# Nanobody substitutions against an archaeal winged helix-turn-helix protein

Target sequence: MDISSETGTTAGKVYSLLESQESREARLSEVKKQVGGRYVDYALGWLLRENKISIESRGKTSIVRLN

Starting nanobody sequence: QVQLQESGGGLVQAGGSLRLSCAASGTTESPALMGWYRQAPGKEREFVATINLYGRTKYADSVKGRFTISRDNAKNTVYLQMNSLKPEDTAVYYCAVTFDFFARSLGDDDYWGQGTQVTVSS

The two are predicted to dock like this:
């Protein structure tokens, strides 16, 4: 399993999780907990770069939102 | 190689219930999307229901309120609880899965079971 493939799968899982929320958003900590995997930060970075998600930081808490 | 095995079909009186199951084997990963489609004689295959890895469901209008899709990720198994069955529900029911986590539906290039017959008598 290569890093590129695993990152892509992880990005899809983040997308699917957010889509399953009524609000289309979740706390970053919850995203990492439910999706898991060693490349979740890479997946988040890719989704950010592709404008598929937004992340808003509020002190200690960050919210991930599906665009 | 991923293999799908449906079970739970059969003959039932109108108003009755059936529960279909479909286990995916030959993979260590949970499918991204699992679903049920059906085909009645002389008709095209039609969408019934899908469920994604995190529990988001979609249903055809003709089955909303009567059918419930669910999945057990530990067993890689998808279920279809069919209540208040009607003769119009008579069809071969197929399960299908994909590992494309961006998919919203299932198509010819995904994995399909061989089908299970559901017959609803009046």
């Amino acid at each position: 399993m290569d890093i590129s493939s695993e990152t892509g799968t992880t990005a899809g899982k983040v997308y699917s999780l957010l889509e399953s929320q009524e609000s289309r958003e979740a706390r970053l900590s919850e995203v990492k907990k439910q999706v898991g995997g060693r490349y979740v930060d890479y997946a988040l970075g890719w989704l950010l770069r592709e404008n598929k998600i937004s992340i808003e930081s509020r002190g200690k808490t960050s919210i991930v939102r599906l665009n | 190689q991923v293999q799908l095995q449906e079970s739970g079909g059969g003959l039932v009186q109108a108003g009755g219930s059936l529960r279909l199951s479909c286990a995916a084997s030959g993979t260590t990963e949970s499918p991204a999307l699992m679903g049920w489609y059906r085909q009645a004689p002389g008709k095209e295959r039609e969408f019934v229901a899908t469920i994604n890895l995190y529990g988001r469901t979609k249903y055809a209008d003709s089955v909303k309120g009567r059918f419930t899709i669910s999945r057990d990720n530990a067993k890689n198994t998808v279920y279809l609880q069919m209540n208040s069955l009607k003769p119009e529900d008579t069809a071969v029911y197929y399960c299908a899965v994909t590992f494309d986590f961006f998919a919203r539906s299932l198509g010819d290039d995904d994995y399909w079971g061989q089908g299970t017959q559901v017959t609803v008598s009046s």

The target was a winged helix-turn-helix domain-containing protein from Candidatus Altarchaeota, of which this sequence may be a single domain. The site was largely helical, centred on the target's G8 to S20, with W46 and L47 alongside. Both chains are numbered sequentially, without an antibody numbering scheme. All structures and binding effects described here were computed, not measured in a laboratory.

In the starting nanobody's CDR2, L53 lay against the target's K13, Y54 against K13, S16 and L17, and R56 against S20. In CDR3, F101 covered the target's T9, G12 and K13 and hydrogen-bonded through its backbone to S16. F102 met A11, G12, Y15, W46 and L47, and R104 formed a salt bridge with E19. Each mutant carried one nanobody substitution and was compared with the running best, initially this design.

## The salt bridge and aromatic contacts

Against the target, the R104->K form was predicted to perform on a par with the running best. Lysine kept both the packing and the salt bridge with the target's E19, although the nanobody's F102 lost contact with A11. Either positive side chain seemed adequate here, and arginine was retained.

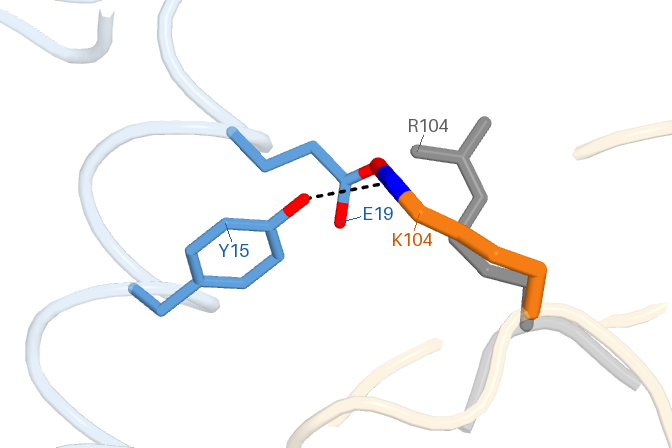
R104->K beside the target's Y15 and E19, with the old side chain in gray, the new one in orange and target residues in blue. In every panel, a dashed line is a polar contact in that particular model; the discussion ignores those that don't recur across predictions.

In the presence of Y54->L, modelled binding appeared diminished. Tyrosine had rested on the target's K13, S16 and L17, whereas the mutant could not be placed reliably. A broad ring may cover this stretch of helix better than a shorter, branched side chain. Y54 was kept.

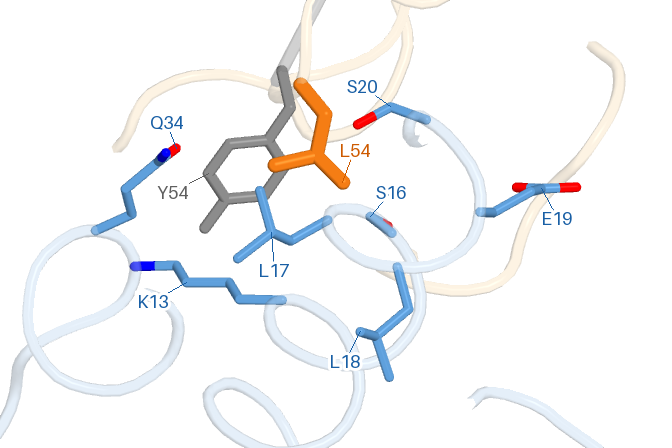
Y54->L, laid onto the earlier design's pose, near target residues including K13, S16 and L17.

For F102->G, the computed verdict was a loss. Phenylalanine had reached the target's A11, G12, Y15, W46 and L47, and without it no dependable binding geometry emerged. Glycine presumably left this largely nonpolar patch uncovered, and it was not adopted.

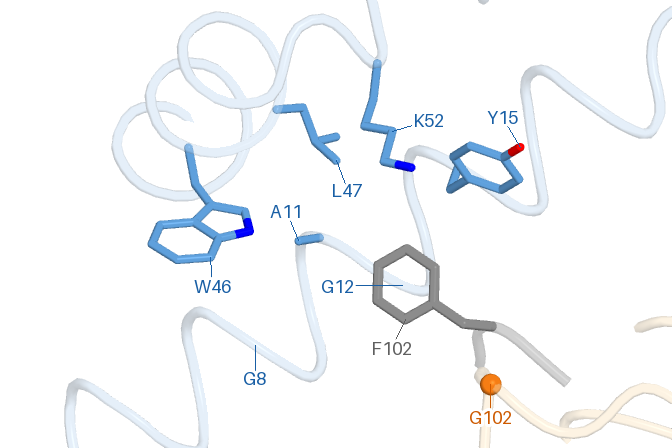
F102->G with the target's A11, G12, Y15, W46 and L47.

The F102->W variant's predicted affinity rose above that of the running best. Tryptophan preserved the phenylalanine's contacts and extended to the target's K52, suggesting that the larger ring filled the patch more completely. In CDR2, N52 also gained a hydrogen bond to the target's S20, and R56 one to the backbone of E19. This mutant became the running best.

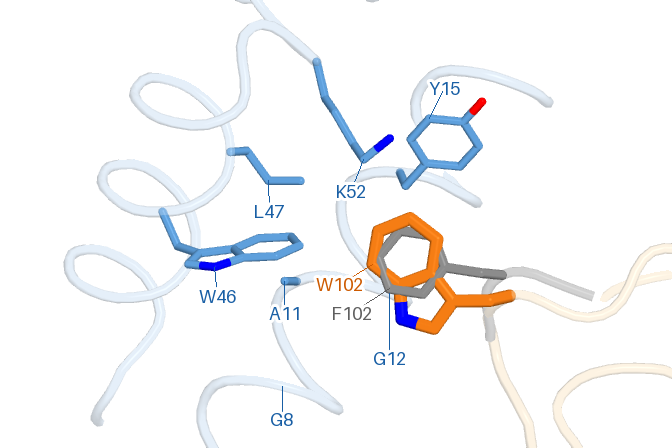
F102->W among the target's A11, G12, Y15, W46, L47 and K52.

## CDR2 near the target's E19 and S20

Engineered into the running best, R56->T loosened predicted binding. Arginine had lain along the target's E19 and S20 and bonded to the E19 backbone, but threonine only grazed them. The bond from the nanobody's N52 to S20 also disappeared. Threonine apparently offered little in exchange for these interactions and was discarded.

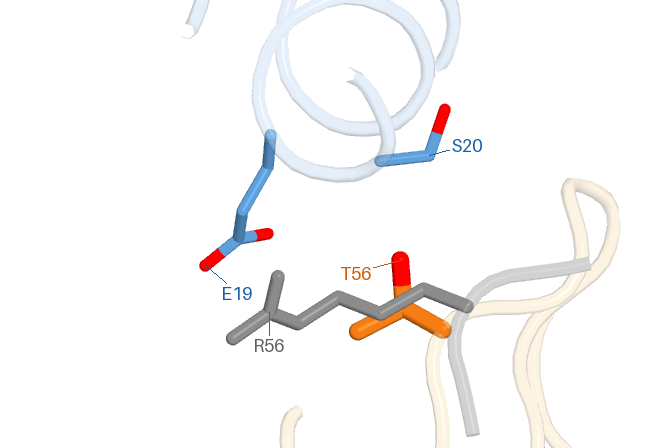
R56->T beside the target's E19 and S20.

The N52->D form was predicted to perform far worse than the running best. Asparagine had hydrogen-bonded to the target's S20, while the aspartate mutant had no trustworthy pose. Aspartate is similar in size but cannot donate a side-chain hydrogen bond, and its charge may be unwelcome near the target's E19. N52 stayed.

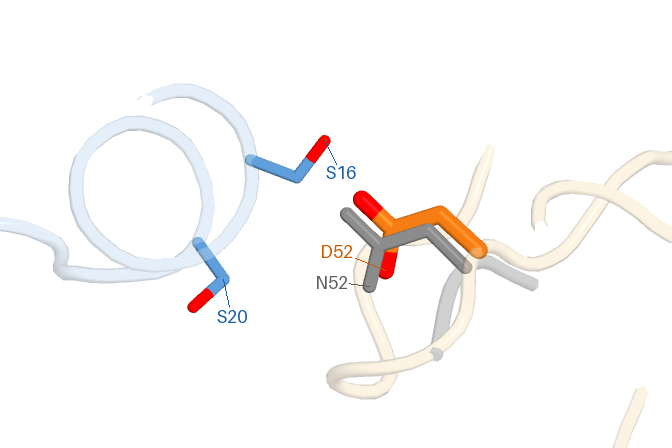
N52->D with the target's S16 and S20.

With R56->G, modelled binding appeared greatly enhanced. Glycine gave up the arginine's hold on the target's E19 and scarcely met S20, and the N52 bond to S20 was lost again. However, the nanobody's Y54 backbone now bonded to S20, and W102 bonded to the target's G8 backbone. Having no side chain may have let the loop settle in a way that neither arginine nor threonine allowed. The substitution was carried forward.

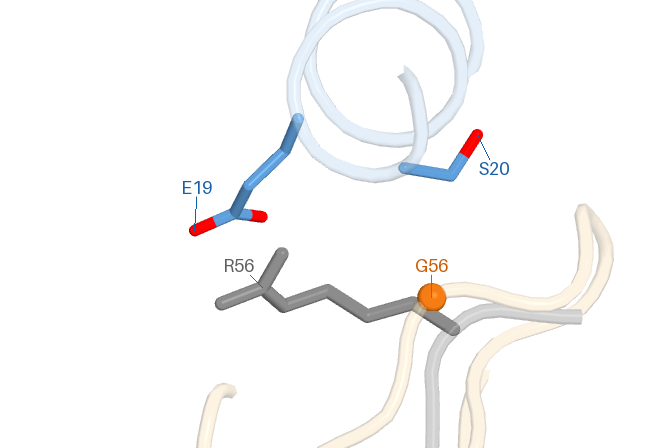
R56->G beside the target's E19 and S20.

K58->N registered as a loss in the calculations. Neither lysine nor asparagine made lasting contact with the target from this CDR2 position, so the contacts did not explain the result. K58 was retained.

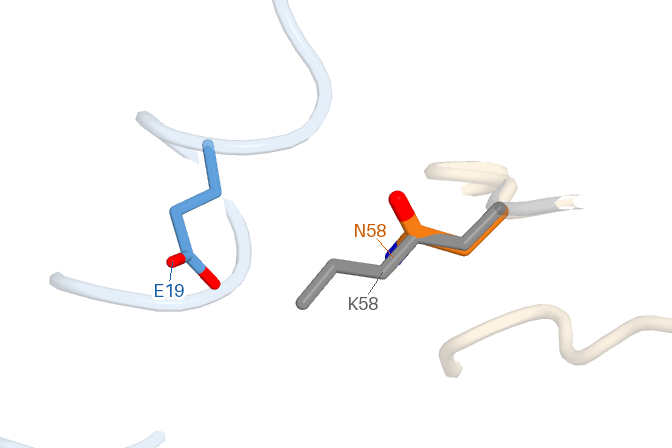
K58->N, with the target's E19 drawn.

## Around the target's Y15, L17 and E19

The R104->Q variant's expected affinity sank far below that of the running best. Arginine had packed against the target's Y15 and E19 and paired with the E19 carboxylate, whereas glutamine only brushed both residues. The nanobody's W102 recovered a contact with L47 that had lapsed in the running best, but this apparently could not offset the missing salt bridge. Arginine was kept.

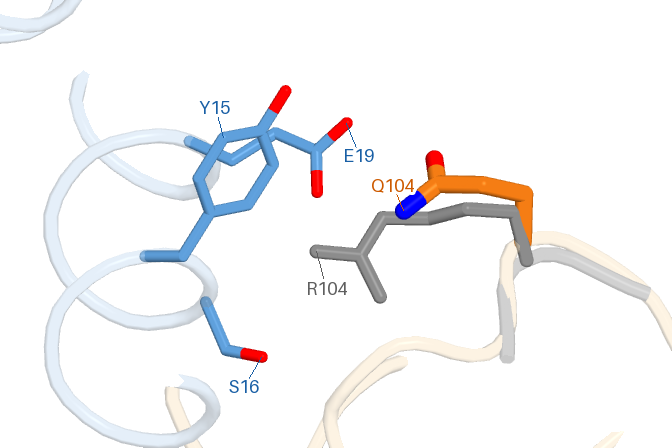
R104->Q near the target's Y15, S16 and E19.

Introducing R104->M greatly loosened predicted binding. Methionine, long but uncharged, lost the salt bridge and the packing on the target's Y15, retaining only marginal contact with E19. Together with the lysine and glutamine mutants, this suggested that the position needed positive charge and not length alone. R104 again stayed.

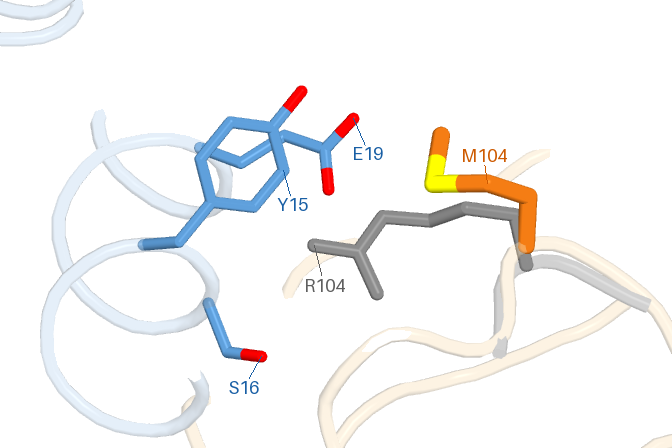
R104->M near the target's Y15, S16 and E19.

Against the target, the G107->S form was computed to perform about as well as the running best. This CDR3 position had no persistent target contact with either residue, which may explain why a small side chain was tolerated. Glycine was left in place.

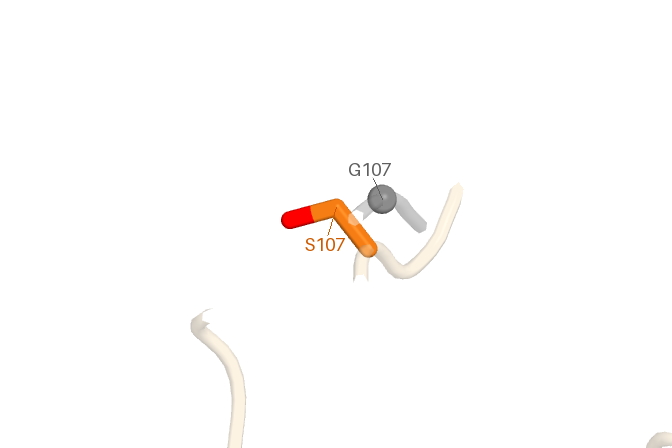
G107->S, with no target residue close enough to be drawn.

In the presence of Y54->E, predicted binding appeared sharply diminished. Tyrosine had covered the target's K13, S16 and L17 and made a backbone bond to S20, but the mutant's placement was uncertain. Although glutamate might in principle pair with K13, this result and the leucine one both pointed to a need for the ring's flat surface. Y54 was retained.

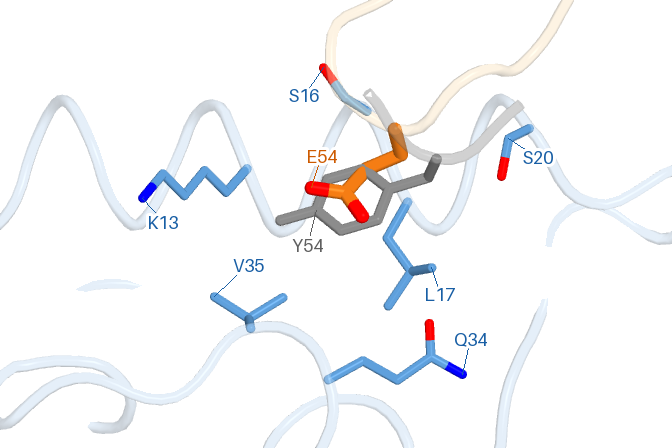
Y54->E near target residues including K13, S16, L17 and S20.

## Along the target helix from G8 to S20

For F101->T, the computed verdict was a gain. Threonine kept the packing on the target's G12 and K13 and the backbone bond to S16, and replaced the ring's contact with T9 by a hydrogen bond to the T9 backbone. Elsewhere in the nanobody, N52 and the G56 backbone bonded to S20 in place of Y54, and W102 packed on L47. A small, neutral hydrogen-bond donor seemed to suit this close approach to the helix. The mutant became the running best.

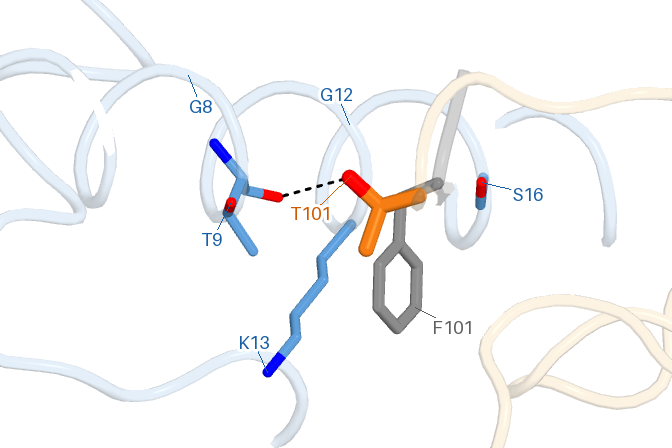
F101->T against the target's G8, T9, G12, K13 and S16.

The T101->D variant's predicted affinity fell far below that of the running best. Aspartate preserved the G12, K13 and S16 contacts and even formed a salt bridge with the target's K13. However, the bond to the T9 backbone was lost, as was the contact of W102 with L47. The new ion pair probably did not repay the cost of partly burying a charge, and threonine was kept.

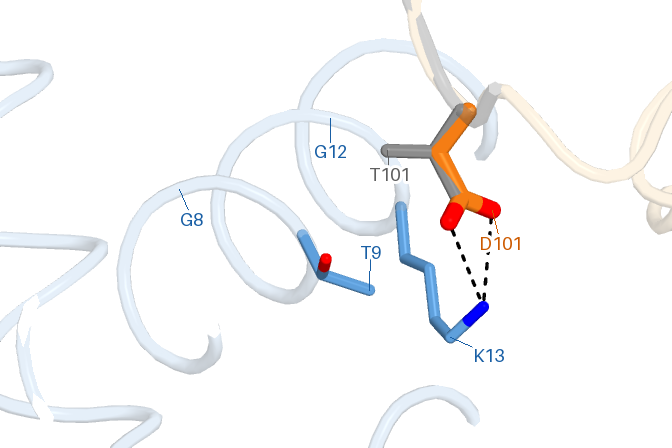
T101->D against the target's G8, T9, G12 and K13.

Placed in the running best, W102->Y markedly loosened modelled binding. Tyrosine retained only the target's A11 and G12, giving up Y15, W46, L47, K52 and the bond to the G8 backbone. Since the similarly sized phenylalanine had reached most of this patch, the added hydroxyl may have fitted poorly there. W102 was retained.

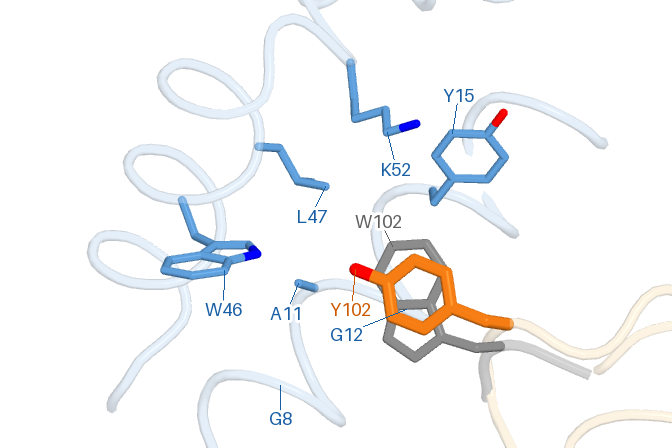
W102->Y with the target's G8, A11, G12, Y15, W46, L47 and K52.

The G56->V form was predicted to perform far worse than the running best. Valine packed on the target's S20, but glycine's backbone bond to that residue vanished, along with the N52 bonds to S20 and the S16 backbone. New bonds from the nanobody's Y54 to the K13 backbone and from R104 to S16 did not compensate. As with threonine, a branched side chain may have hindered the loop's close fit, and glycine was kept.

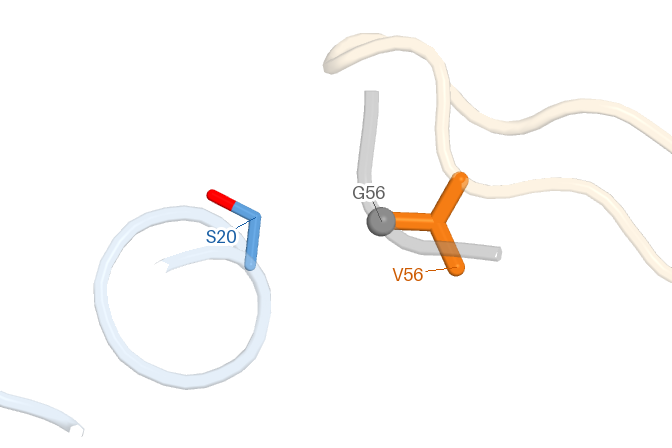
G56->V beside the target's S20.

## The final design and what the target favored

The overall best combined R56->G, F101->T and F102->W. It was predicted to bind far better than the starting nanobody, with a confidently modelled interface.

Final nanobody sequence: QVQLQESGGGLVQAGGSLRLSCAASGTTESPALMGWYRQAPGKEREFVATINLYGGTKYADSVKGRFTISRDNAKNTVYLQMNSLKPEDTAVYYCAVTFDTWARSLGDDDYWGQGTQVTVSS

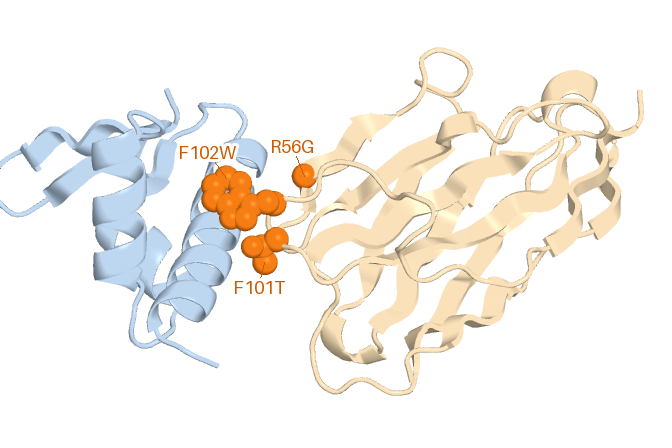
The whole final complex, with the target in pale blue, the nanobody in pale orange and side chains that differ from the start as orange spheres.

In CDR3, the predictions favored tryptophan at 102, spanning the target's A11, G12, Y15, W46, L47 and K52 and bonding to the G8 backbone. They favored a small, neutral hydrogen-bond donor at 101, where threonine reached the T9 backbone, and a long, positive side chain at 104 to pair with E19. In CDR2, they favored tyrosine at 54 over K13, S16 and L17, with asparagine at 52 and glycine at 56 hydrogen-bonding around S20.

The predictions argued against acidic residues at nanobody positions 52, 54 and 101, leucine at 54, branched side chains at 56, glycine or tyrosine at 102, and uncharged residues at 104. Outside the direct contacts, serine was tolerated at 107, while lysine was preferred to asparagine at 58.